The target was the phosphocarrier protein HPr from Anatilimnocola.

Target sequence: MSETSAQRTVVVANTQGFHARPAHLFVKLAMSYKCKVQIRKGNQVIDGKSILDLLTLGAGNGTQLQLQATGADAEEAVEALAQLVEGGFGELNENGHEPAAN

Starting nanobody, numbered sequentially along the chain: QVQLVESGGGLVQAGGSLRLSCTASGRTSSLFQVAWFRQAPGKEREFLATVFWPKGVTYYMDSVKGRFTISRDKGKNTVYLQMDSLKPEDTAVYYCTAQLYGGPTLQYWGQGTQVTVSS

Modelled complex:
Amino acid sequence: MSETSAQRTVVVANTQGFHARPAHLFVKLAMSYKCKVQIRKGNQVIDGKSILDLLTLGAGNGTQLQLQATGADAEEAVEALAQLVEGGFGELNENGHEPAAN
Amino acid sequence: QVQLVESGGGLVQAGGSLRLSCTASGRTSSLFQVAWFRQAPGKEREFLATVFWPKGVTYYMDSVKGRFTISRDKGKNTVYLQMDSLKPEDTAVYYCTAQLYGGPTLQYWGQGTQVTVSS
């Protein structure tokens, strides 16, 4: 049995950061992986599968986070979670900016 | 380089159902997620639901949870939005949007399909 550790540094790209919808999206996706998922912000390390931890993290636009995972599917999890964060949680347009109202 | 085409909109009475389809074509091998938005006249676009492509994980806004179901058919590169118990306030143009790995969110948009719910 092999167990993998993976890490990736990401920057929060959407204006409101880890508010309710991004936090729920992150947790839903993270829970689909069997590995342990953690997020480091500076000296704080939180459980990436805890909605309350994410909401209290204080990760606004421009915040640098380290995604950490341990387990057989750690690399896949980090790749998907990093894409979600760097893509702005569905709150950016194709140029990386928040959509204007129509 | 992904094109999205919505279909399945129309006129329906309150309490009725519709199923919308969103078919992706082009460079679809790196799909990460596909989401549905809607826009009613005079209002901003509203996110409704998304499906993450690799594992099929879904997420819904509270306004549609329990009434709308998003699903996907990976073999057909198609996402569905089943809309049940429709209400007049669901009247809007419905859009699908796609994100690829390595790309920004909301990178590709369909043309939209009109849904009109009469009382």

Every structure and outcome here came from computational predictions, and none was measured.

The first variant, Y101N/P104I in the binder's CDR3, was predicted to strongly disfavor binding. Y101 had rested against the target's E79 and Q83, while P104 had no steady partner. Afterward the nanobody could not be placed with confidence. Losing a broad aromatic ring may have hurt, but so may replacing a proline that restrains the loop. The starting sequence remained the working design.

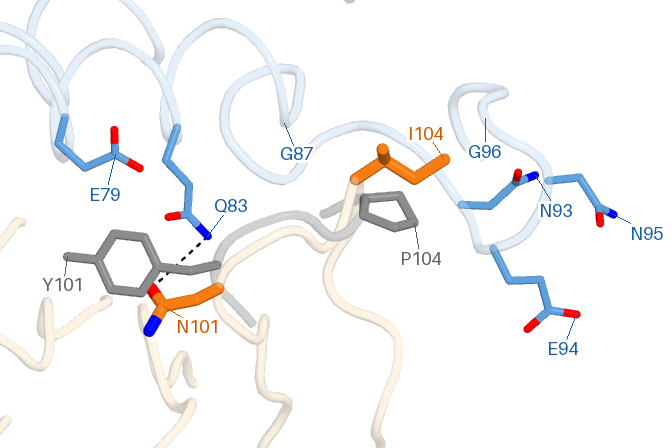
Y101N/P104I near target residues including E79, Q83 and G87, with old side chains in gray, new ones in orange and the target's in blue. Only one of the repeated predictions is pictured each time, with dashes for its possible hydrogen bonds; the description keeps to bonds found in a majority of the models.

Owing to F32S/P104Y, the modelled complex weakened sharply. The binder's F32, in CDR1, had lain against A80, Q83 and L84 on a target helix, and the variant had no reliable binding arrangement. Serine is too small and polar to cover that largely greasy patch, although the proline edit could have shared the blame.

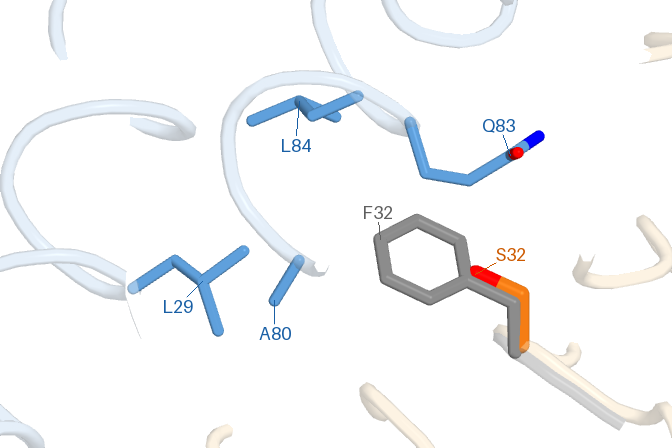
F32S, laid onto the earlier design's pose, near the target's L29, A80, Q83 and L84.

With G102E in CDR3, predicted binding suffered badly. The binder's glycine had hydrogen-bonded through its backbone to the target's Q83, and the glutamate version found no convincing fit. A side chain here may have restricted the loop, or its negative charge may have been unwelcome near a helix already carrying E79 and E86.

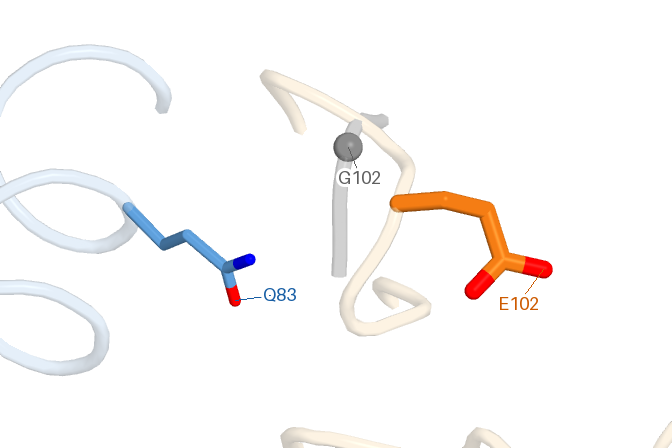
G102E beside the target's Q83.

Next came F52H in CDR2, and computed binding worsened greatly. The binder's F52 had nestled among the target's L25, L29 and L84. With histidine, the position of the nanobody became uncertain. Histidine keeps a flat ring, but its nitrogens favor hydrogen-bonding partners, which leucine side chains cannot supply. This patch probably needed a hydrophobic partner.

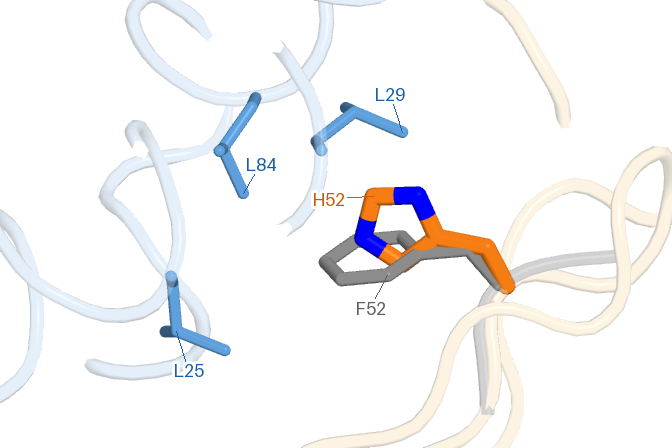
F52H, laid onto the earlier design's pose, among the target's L25, L29 and L84.

Relative to the working design, F32H seemed to heavily disfavor complex formation in the prediction. The phenylalanine's fit against the target's A80, Q83 and L84 gave way to an unresolved interface. This edit came alone, so it showed that position 32 was sensitive in its own right. A smaller, more polar ring was apparently a poor substitute.

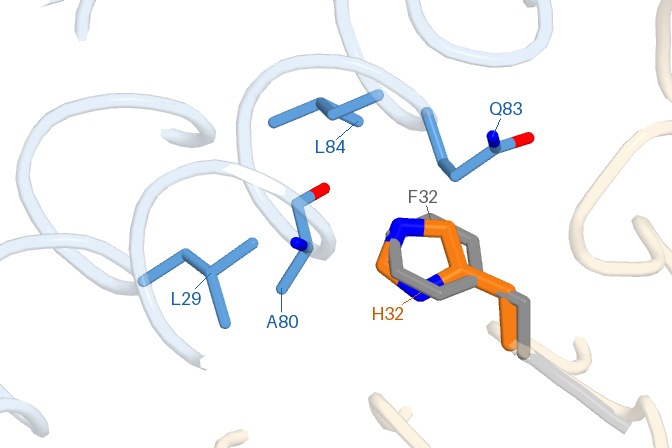
F32H near the target's L29, A80, Q83 and L84.

F32I/Y59H, spanning CDR1 and CDR2, was also predicted to work strongly against binding. It changed both the binder's ring beside the target's A80, Q83 and L84 and the one against the target's H24 and L25, and no dependable complex emerged. Isoleucine is hydrophobic but branched, and histidine offers less surface than tyrosine. Either could have spoiled the fit.

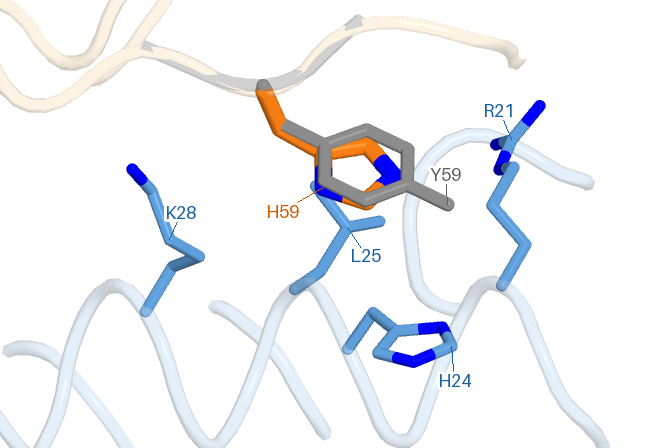
Y59H, laid onto the earlier design's pose, near the target's R21, H24, L25 and K28.

Owing to F32E, the computed complex became much weaker, and the nanobody had no clear place on the target. The edit put a charge where phenylalanine had covered the target's A80 and L84. Burying a carboxylate means stripping away its water, a cost that those nonpolar side chains would be unlikely to repay.

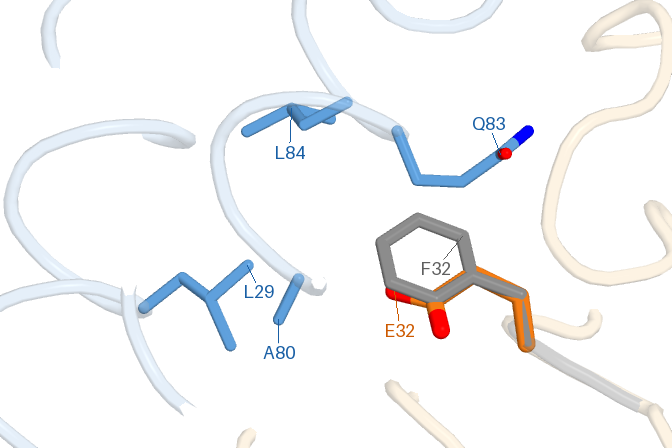
F32E, laid onto the earlier design's pose, near the target's L29, A80, Q83 and L84.

As for Y59A, predicted binding fell steeply. The binder's tyrosine had leaned on the target's H24 and L25, and trimming it to a methyl group left no trustworthy arrangement of the two proteins. The ring's broad surface was probably an important support for CDR2.

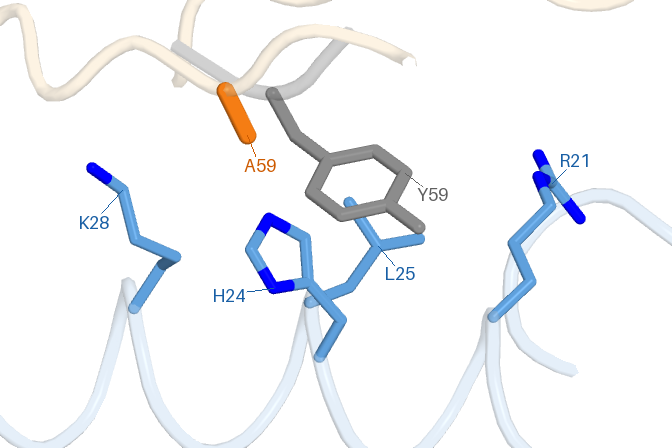
Y59A near the target's R21, H24, L25 and K28.

The next variant was K55R/Y101W, and modelled binding improved. In CDR2, the binder's K55 had simply rested against the target's S32 and Y33. Arginine kept those contacts, hydrogen-bonded to the backbone of S32 and formed salt bridges with the target's D73 and E76. Its longer reach and fan of hydrogen-bond donors plausibly suited that acidic spot. In CDR3, tryptophan kept the tyrosine's contacts with the target's E79 and Q83 and extended to A80. Both edits added contacts, so neither could take sole credit, and both entered the working design.

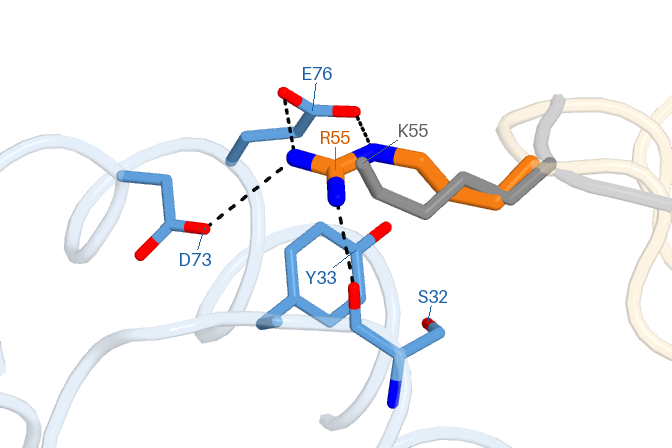
K55R with the target's S32, Y33, D73 and E76.

Relative to this new working design, R55S appeared to greatly disfavor the predicted complex. Arginine had linked the binder to the target's S32, Y33, D73 and E76, whereas the serine variant could not be positioned reliably. Serine may have offered too little in place of those interactions, though this did not establish which of them, if any, was indispensable.

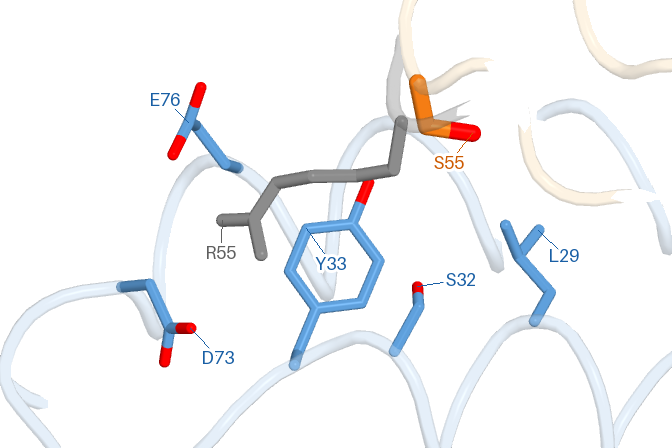
R55S near the target's L29, S32, Y33, D73 and E76.

Y59A, now made alongside R55 and W101, was predicted to disfavor binding by a wide margin. This time the nanobody could still be placed, which made the local loss visible. Where tyrosine had sat firmly on the target's H24 and L25, alanine only grazed L25 and K28. The gains elsewhere evidently could not make up for the missing ring.

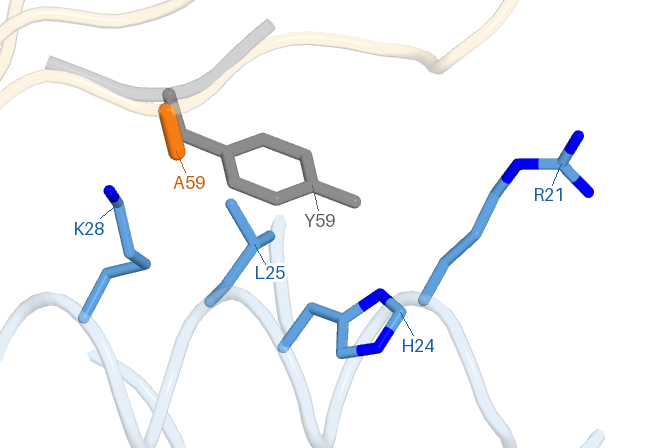
Y59A on the updated design, beside the target's R21, H24, L25 and K28.

Owing to W101G, the predicted complex weakened. The binder's tryptophan had spread across the target's E79, A80 and Q83, while glycine just brushed Q83. The nanobody shifted, its G102 and G103 lost their backbone hydrogen bonds to the target's Q83, and its T105 lost the backbone-to-backbone bond with the target's G87. A new contact between the binder's framework W109 and the target's E94 did not compensate. The large ring may have both covered the helix and held the rest of CDR3 in place.

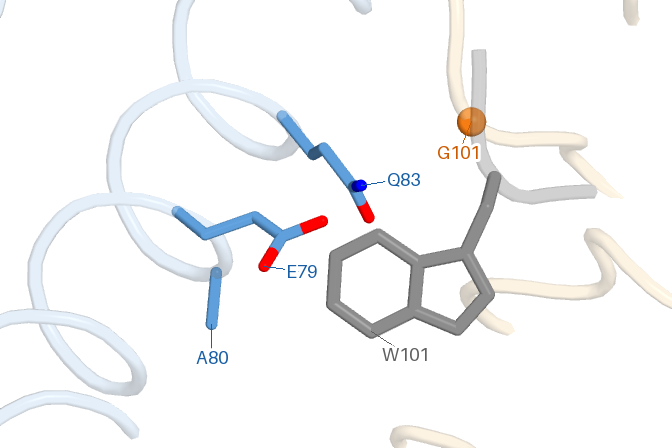
W101G near the target's E79, A80 and Q83.

With W101Y/G102K, computed binding suffered. Tyrosine still met the target's E79 and Q83 but no longer reached A80, and the binder's K102 kept the backbone hydrogen bond to Q83, so that bond did not require glycine. Elsewhere, the binder's Y59 picked up the target's R21, while its T105 lost the backbone pairing with the target's G87. The smaller ring or a disturbed loop could each account for the decline.

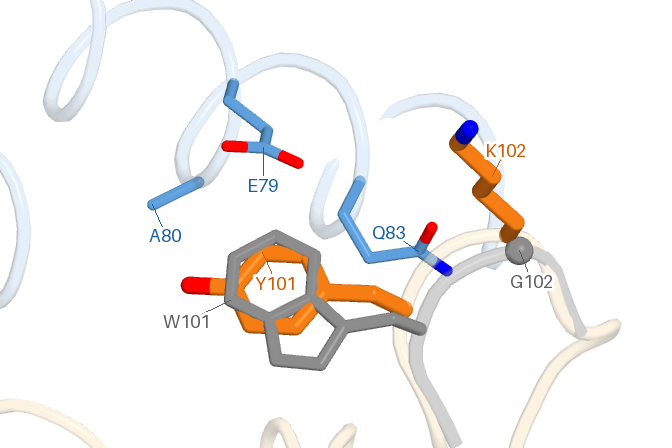
W101Y/G102K beside the target's E79, A80 and Q83.

Then came F32L/F52I, and predicted binding worsened drastically. The binder's two phenylalanines had together covered the target's L25, L29, A80, Q83 and L84, and without them no credible complex formed. Both replacements were hydrophobic, which suggested that greasiness alone was not enough. At one position at least, the size or flat shape of the ring seemed to matter.

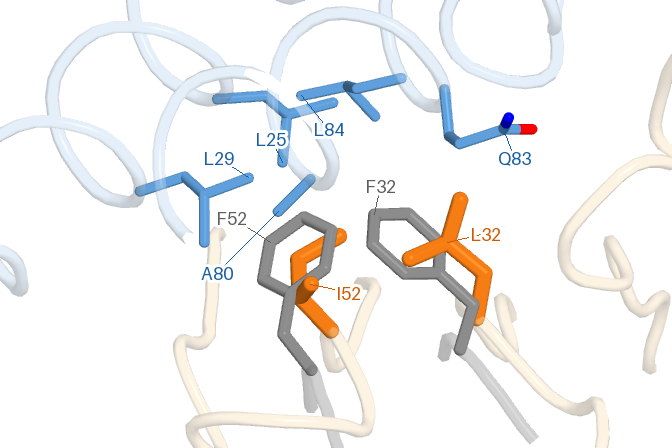
F32L/F52I near the target's L25, L29, A80, Q83 and L84.

Compared with the working design, F32R looked far less favorable for complex formation in the model. The binder's contacts with the target's A80, Q83 and L84 were replaced by an ill-defined interface. Arginine has bulk and a flat tip, but it is charged and flexible, and this mostly nonpolar patch probably suited a positive charge no better than a negative one.

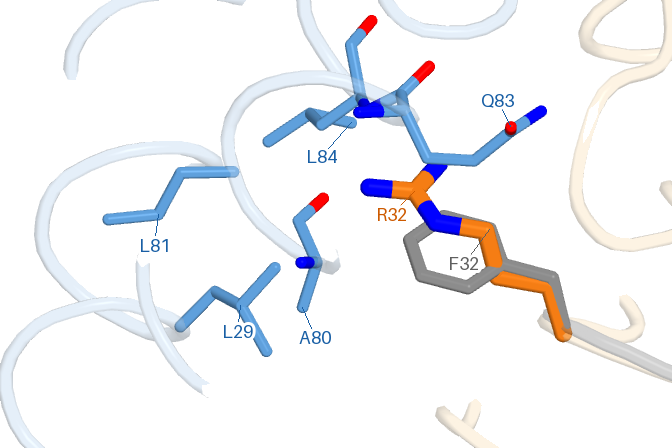
F32R, laid onto the earlier design's pose, near the target's L29, A80, L81, Q83 and L84.

G103Q, within CDR3, was predicted to favor binding. The glutamine itself made only glancing contact with the target's Q83, to which the glycine's backbone had hydrogen-bonded, but the whole nanobody shifted. The binder's P104 settled against the target's Q83 and E86, and its W109 met the target's H97. In exchange, the binder's F32 lost the target's L84, its W101 lost Q83, and its T105 lost the backbone pairing with G87. These contacts did not clearly explain the gain, which may have come from reshaping the loop. G103Q joined the working design.

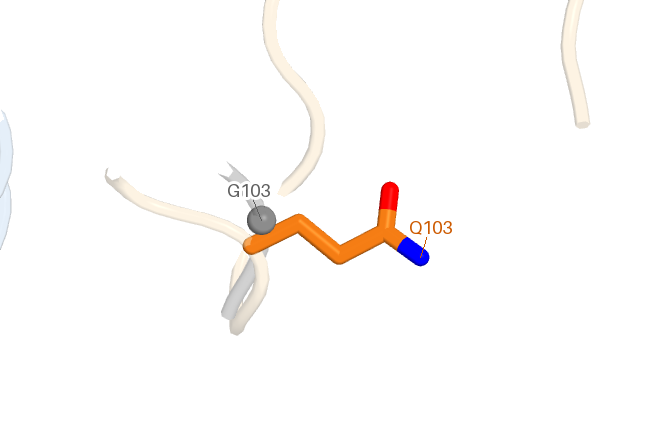
G103Q, with no target residue close enough to be drawn.

Owing to F32N, the modelled complex weakened severely. Even after the shift, the binder's F32 had rested on the target's A80 and Q83, and with asparagine the nanobody had no settled position. A short polar amide presumably could not replace the ring's nonpolar surface in this arrangement either.

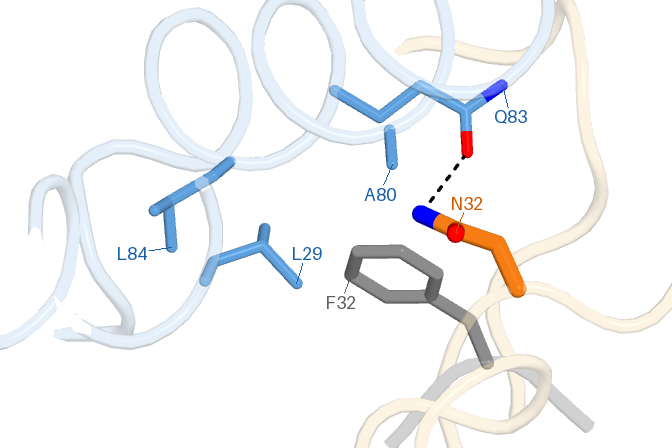
F32N near the target's L29, A80, Q83 and L84.

With P54T/R55P in CDR2, predicted binding was about unchanged. The binder's P54 had only skimmed the target's E76, and threonine made no lasting contact. Proline at 55 rested against the target's S32, giving up arginine's hydrogen bond, its contact with Y33 and its salt bridges to D73 and E76. The binder's W109 also lost the target's H97, while its Q1 reached the target's terminal N102. The contacts did not explain why so much could be lost at no clear cost. Moving the proline may have supported the loop in a way serine could not, but in any case the salt bridges were dispensable here. The pair was not carried forward.

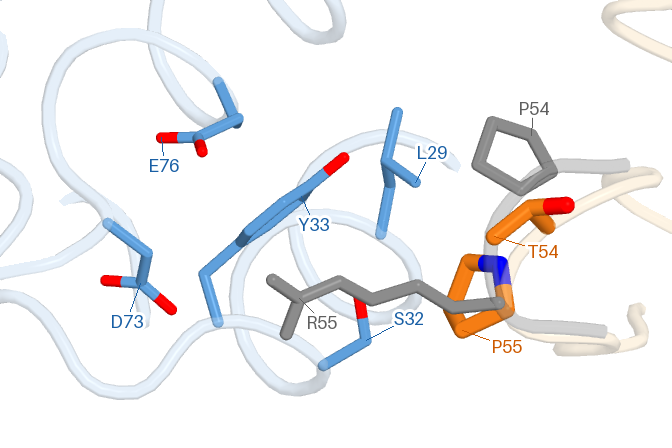
P54T/R55P near the target's L29, S32, Y33, D73 and E76.

The best design overall carried K55R/Y101W/G103Q. It was predicted to bind far better than the starting nanobody, with moderate confidence in the modelled interface.

Final sequence: QVQLVESGGGLVQAGGSLRLSCTASGRTSSLFQVAWFRQAPGKEREFLATVFWPRGVTYYMDSVKGRFTISRDKGKNTVYLQMDSLKPEDTAVYYCTAQLWGQPTLQYWGQGTQVTVSS

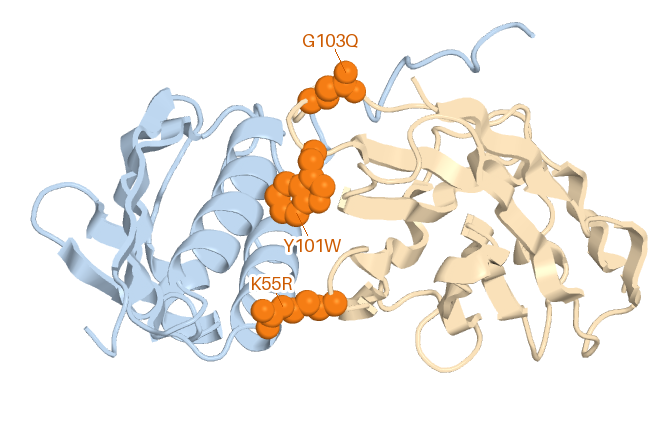
The final complex, with the target in pale blue, the binder in pale orange and the side chains that differ from the start as orange spheres.

Against this target, the predictions favored aromatic side chains laid across its helices. The binder's F32 covered the target's A80 and Q83, its F52 sat among L25, L29 and L84, and its Y59 rested on H24 and L25. Every variant that changed one of those rings fared much worse. Polar or charged residues at 32, histidine at 52 and alanine at 59 were the clearest things to avoid, and a pair of aliphatic replacements at 32 and 52 did poorly too.

In CDR3, the predictions favored a large ring at 101, with tryptophan against the target's E79 and A80, and a loop that let the backbones of the binder's L100 and G102 hydrogen-bond to the target's Q83. Glycine was the safest choice at 102 and glutamate a poor one. Glutamine at 103 helped, apparently indirectly, with the neighboring P104 lying on the target's Q83 and E86. At 55, arginine suited the target's acidic D73 and E76 and serine was disfavored, though proline paired with T54 did about as well as arginine. The predictions thus favored keeping the aromatic core intact and seeking gains in the loop positions around it.